Tuning a minibinder against a glycine-rich domain-containing protein

The target was a glycine-rich domain-containing protein from Actinomycetes, possibly a single domain of it. Its site combined helices bearing charged and nonpolar side chains with neighboring loops.

Target sequence: MKNPRTLISSDLFGKLAARVGKDEGIDLTLAERIVEQTLVFLVACGQNPGAKLAPSNATDPGWHAFILHTKAYTEFCERVAGRFIHHLPITNEDIRSGNALARTLRALERTGYRVDRDLWQRTPTCMNTCNHPCHDSDDDDGDEDDGK

The starting design was a helical minibinder of 93 residues: GMEKFYELLRKYLAGEKVDYEEFLKAAKEVSLDEYLEVLKKIPKESIKNIDPVIAEQMKPYVEAAKKGELSKEDVRSQKKFIKAVIEEVIKNQ

Structures and mutation effects alike came from a model's predictions, not from measurements. Each candidate was made from the parent sequence, meaning the best design up to that point, and was compared with it. All mutations were in the binder.

Q57S + Y61L + E87Y came out far behind in the prediction. In the parent, Q57 and Y61 on helix 4 lay against target H87, with Y61 also hydrogen-bonding to it and touching target P89. On helix 5, E87 formed a salt bridge with target R19. Smaller side chains and a lost charge may have weakened both patches, but the model could not place this candidate reliably, so its new contacts were unknown.

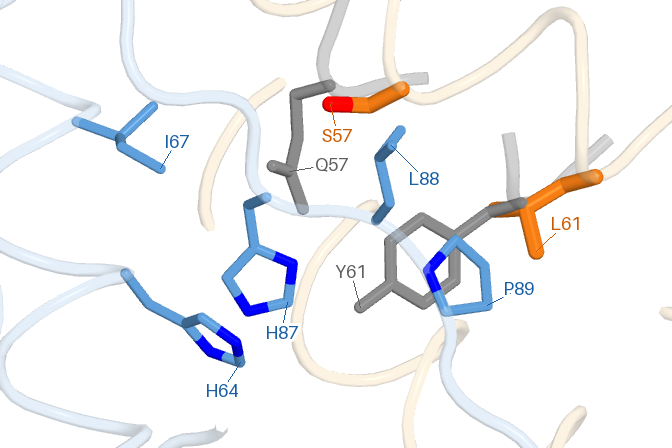
Y61L and Q57S are shown near target H64, H87 and P89, with old side chains gray, new ones orange and target residues blue. The close-ups each come from a single predicted structure, whose polar contacts are dashed; the text follows the consensus of the predictions, so the two can differ.

L32D + Y61V + S77W was predicted to impair binding severely, and gave no dependable pose. L32 on helix 3 had no stable target contact, while S77 on helix 5 had hydrogen-bonded to target H64. Tryptophan may have been too bulky there, and valine offered the target loop much less surface than the ring of Y61.

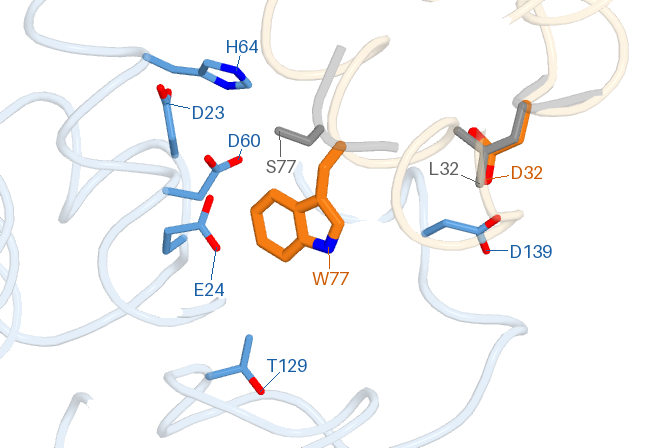
S77W and L32D are overlaid on the parent's pose, with target E24, D60, H64 and D139.

K28I + E56Y + E87R was much less likely to bind, by the model. K28 on helix 2 had only grazed target E144, and E56 on helix 4 had rested against target H86. Reversing the charge of E87 could have turned attraction to target R19 into repulsion, although the complex was too uncertain to show this.

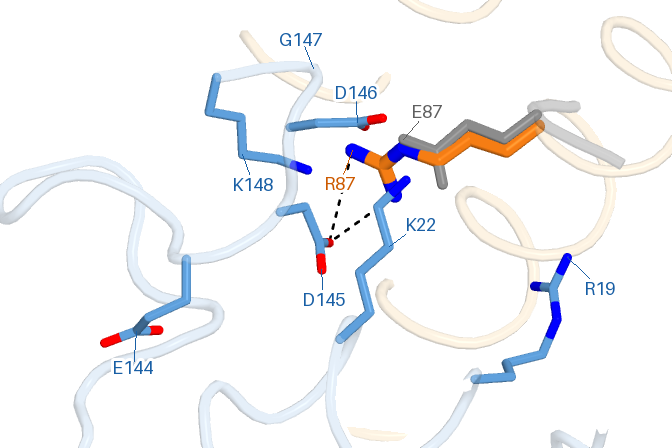
E87R is shown with target R19, K22 and E144.

I54F + Q57N + F81M + K83T was computed to be strongly unfavorable, with no clear binding mode. I54 on helix 4 had touched target T70, and F81 on helix 5 had covered target H64 and I67, while K83 sat at the fringe. Adding a ring at 54, removing one at 81 and shortening residue 57 plausibly spoiled the fit.

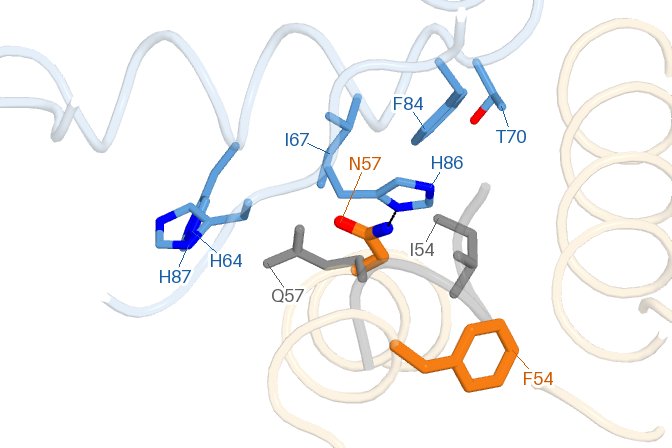
Q57N and I54F appear beside target I67, T70 and H87.

L32Y + K80L + E87M was expected to hurt considerably. On helix 5, K80 and E87 had formed salt bridges with target E24 and R19, respectively. No trustworthy pose emerged, but the nonpolar replacements could supply neither charge pairing, a possible reason for the drop.

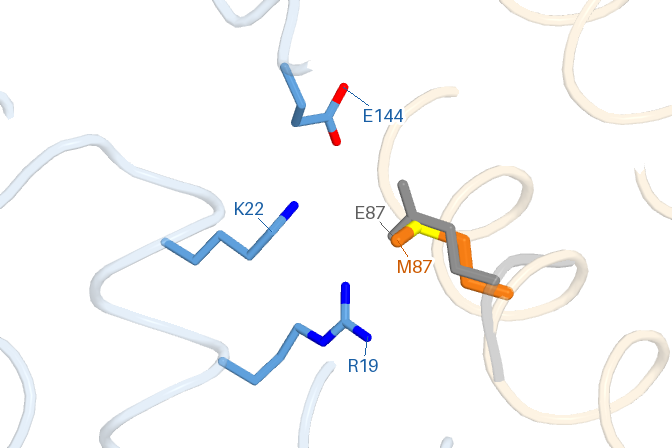
E87M is laid onto the parent's pose near target R19, K22 and E144.

With L32D + Q57V + P60Y + Y61V, predicted binding fell sharply and the binder's placement became uncertain. Q57, P60 and Y61 had lined the target loop from H87 to P89. Valine is short, cannot hydrogen-bond through its side chain and suits helices relatively poorly, while tyrosine added bulk at 60, so this face may no longer have matched the loop.

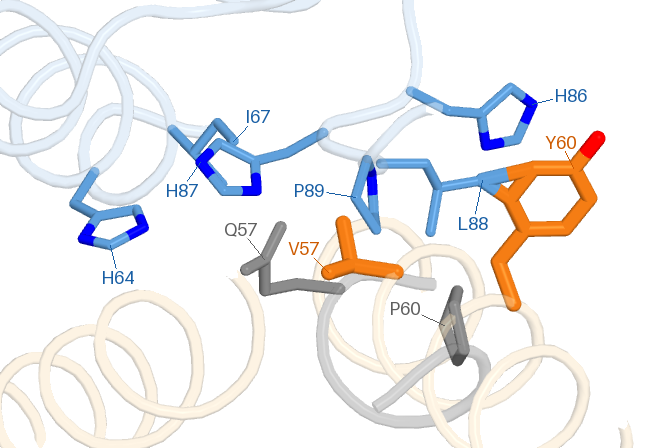
Q57V and P60Y are drawn with target H86, H87, L88 and P89.

D51N + R76Y + S77E + F81M fell well behind in the prediction, without a credible pose. Loop residue D51 had hydrogen-bonded to target T70, and R76 had scarcely reached target D136. Glutamate at 77 may have been repelled by nearby target E24 and D60, and methionine lacked the flat face of F81. The starting design remained the parent.

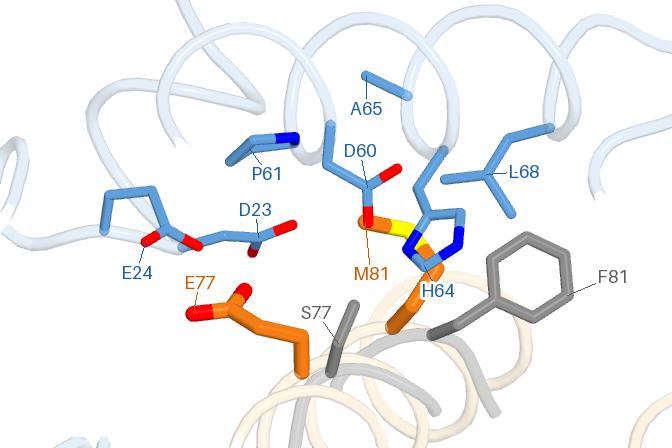
S77E and F81M are superimposed on the parent's pose near target E24, D60, H64 and L68.

L9F + K41N + Q57E came out ahead in the prediction. Positions 9 and 41, on helices 1 and 3, had no lasting target contact before or after. Where Q57 had simply leaned on target H87, E57 hydrogen-bonded to target H64 and H87 and touched I67. A carboxylate readily accepts hydrogen bonds from histidines, which offered a plausible explanation, although Q57E was never tested alone. The binder shifted, giving up the hydrogen bond from Y61 to target H87 and the contacts of E56 with target H86 and A64 with target P89. This candidate became the parent sequence.

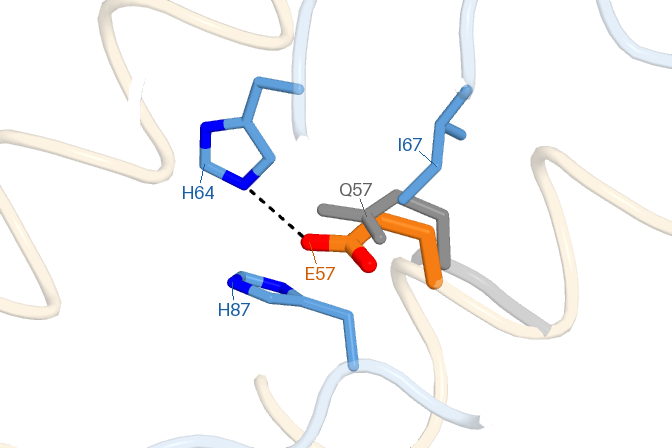
Q57E is shown among target H64, I67 and H87.

V30F + S31Y + E73R + F81M was computed to be highly unfavorable. Loop positions 30 and 31 stayed out of the interface. On helix 5, E73 had brushed target N57, whereas R73 hydrogen-bonded to it and to the backbone of target P55. However, M81 lost the contact F81 had with target L68. In the shifted pose, E57 exchanged its hydrogen bonds to the target H64 and H87 side chains for bonds to H86 and the H87 backbone, and L70 left target P89. The new bonds apparently did not offset these losses.

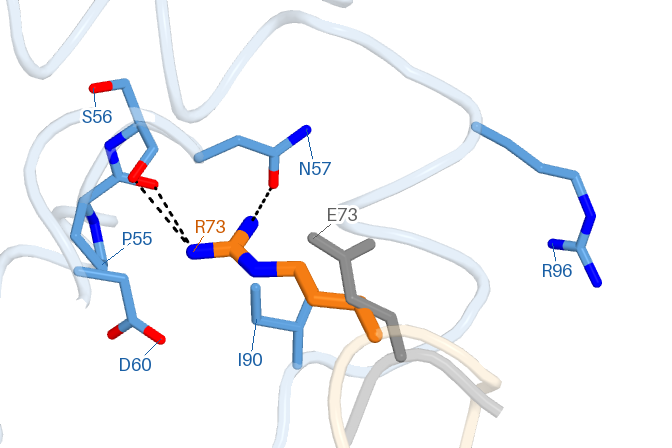
E73R appears with target P55, N57 and D60.

Y35F + Y61F + Q78R made binding far less likely, by the model, and left the pose unresolved. Neither Y35 on helix 3 nor Q78 on helix 5 had consistently touched the target, and phenylalanine preserved the ring that had met target H87 and P89. The contacts did not explain this result.

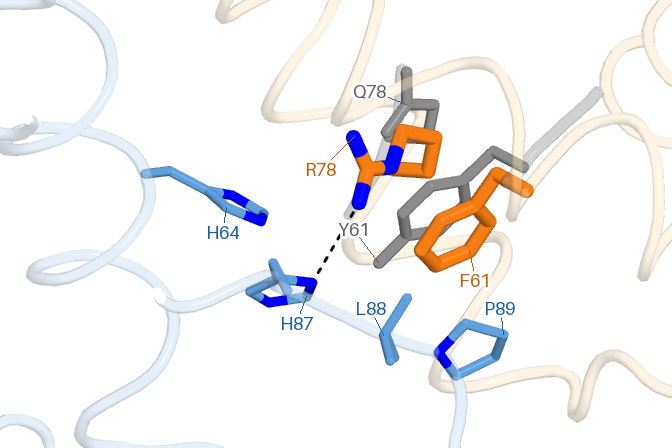
Y61F and Q78R are shown near target H64, H87 and P89.

V53I + E57H + E88D was predicted to impair binding greatly, with no reliable placement. V53 on helix 4 had nestled against target T70 and F84, and isoleucine added bulk there. Histidine at 57 removed the carboxylate linking target H64 and H87, while shortening E88 on helix 5 may have strained its salt bridge with target R19.

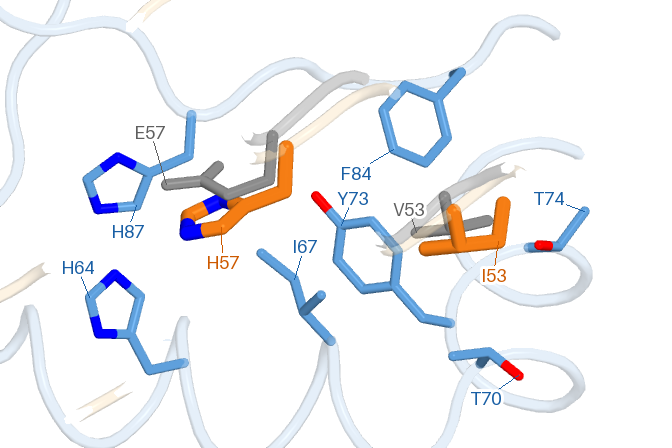
V53I and E57H are drawn with target H64, T70, F84 and H87.

S31Q + K44V + Y61F + A64P was expected to help. Loop positions 31 and 44 remained outside the interface. F61 kept the contacts with target H87 and P89 and added L88, and P64 on helix 4 settled against target P89, which alanine had hardly reached. As the pose adjusted, E56 regained target H86 and E57 packed against target H64, while A84 left target L68. Closer nonpolar packing along the target loop may have contributed, but no mutation was isolated, and Y61F had also appeared in a candidate that fared much worse. All four mutations were carried forward.

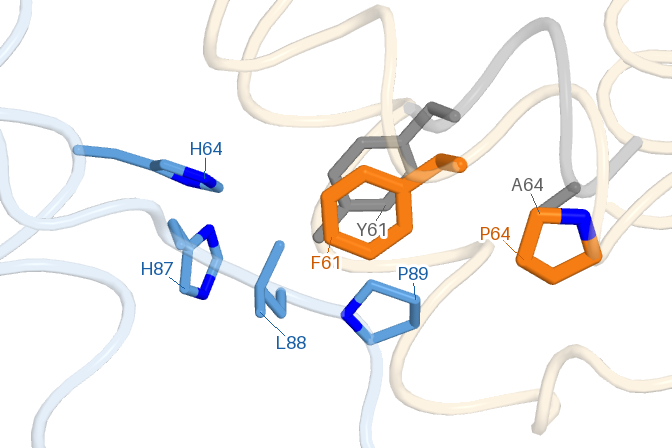
Y61F and A64P appear beside target H87, L88 and P89.

For L32K + I54L + E57R + D74Y, the computed effect was very unfavorable, and no convincing complex formed. D74 on helix 5 had touched target P89 and hydrogen-bonded to the backbone of target I90, a role that bulky tyrosine might not fill. Arginine at 57 could not accept hydrogen bonds as glutamate had, and leucine reshaped the side chain facing target T70.

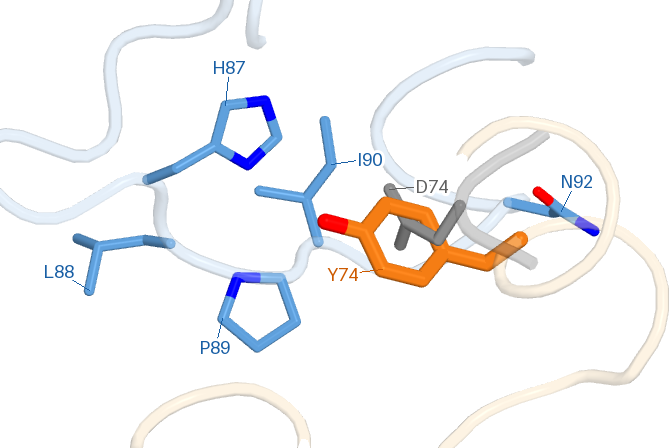
D74Y is shown with target P89, I90 and N92.

K28R + Q31G + D51A trailed the parent by a wide margin in the prediction. Position 28 lost its faint contact with target G147 and K148, and position 31 still had none. A51 lost both the hydrogen bond and the packing that D51 had made with target T70. The binder moved, gaining contacts such as I50 with target T70, but I54 left that threonine and E57 let go of target H64. This suggested that D51 had helped hold helix 4 in place.

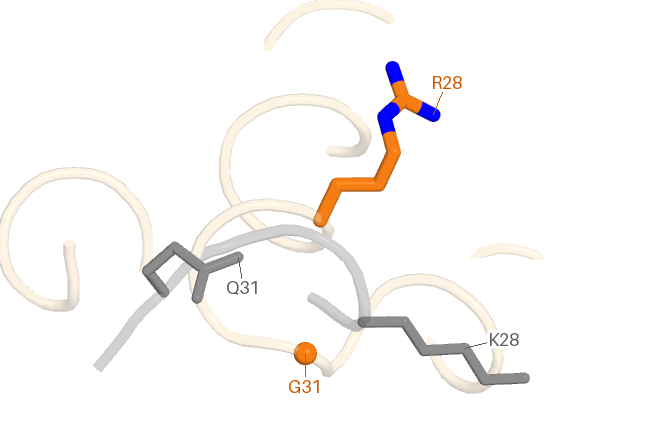
K28R and Q31G are shown with the parent laid onto the new pose and no target residue near enough to draw.

E29V + S77E + K80M was expected to hurt substantially. Position 29 on helix 2 stayed clear of the target. S77 had hydrogen-bonded to target D60 in this parent, whereas E77 pressed against target D60, P61 and H64 and brought its negative charge near E24. M80 touched target D23 but lost the salt bridge to E24. The shifted pose paired R76 with target E24, yet drew D74 away from target P89 and I90 and close to D60. Repulsion within this acidic patch was a likely contributor.

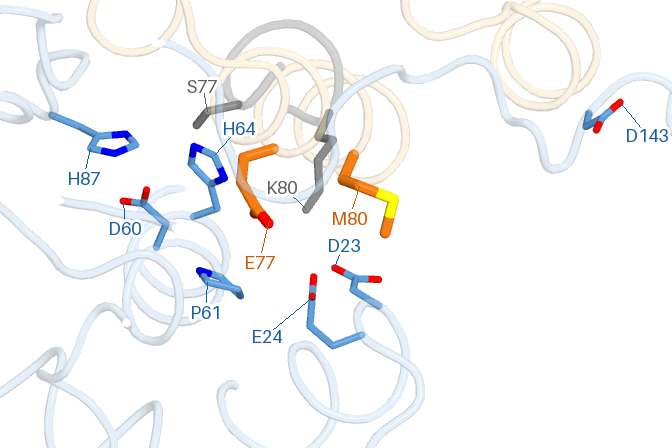
S77E and K80M are drawn with target D23, E24, D60 and H64.

The best design carried L9F + S31Q + K41N + K44V + Q57E + Y61F + A64P. It came out far ahead of the start in the prediction, with a confidently modelled interface.

Final sequence: GMEKFYELFRKYLAGEKVDYEEFLKAAKEVQLDEYLEVLKNIPVESIKNIDPVIAEEMKPFVEPAKKGELSKEDVRSQKKFIKAVIEEVIKNQ

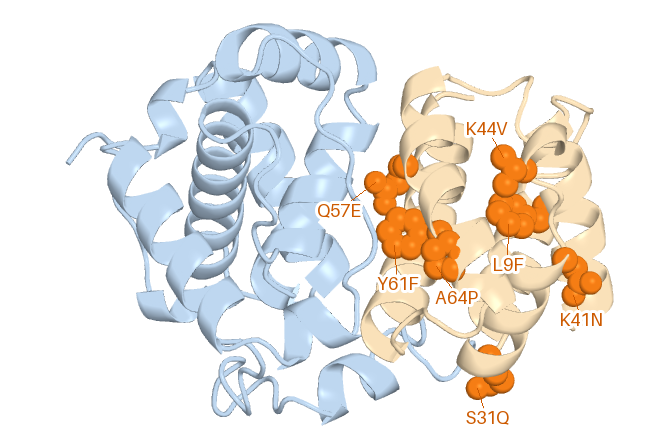
The whole final complex is shown with the target pale blue, the binder pale orange and side chains that differ from the start as orange spheres.

The predictions favored an interface carried by binder helices 4 and 5, though grouped mutations left each position's preference an inference. On helix 4, they favored glutamate at 57 between target H64 and H87, an aromatic ring at 61 with prolines at 60 and 64 along target H87 to P89, and branched nonpolar V53 and I54 beside D51's hydrogen bond to target T70. On helix 5, they favored aspartate at 74 for the target I90 backbone, a small polar residue at 77, phenylalanine at 81 against target H64, I67 and L68, lysine at 80 opposite target E24, and glutamates at 87 and 88 opposite target R19. They disfavored candidates that removed the rings at 61 or 81, put bulk or negative charge at 77, replaced D51, E57 or D74, or gave up those salt bridges.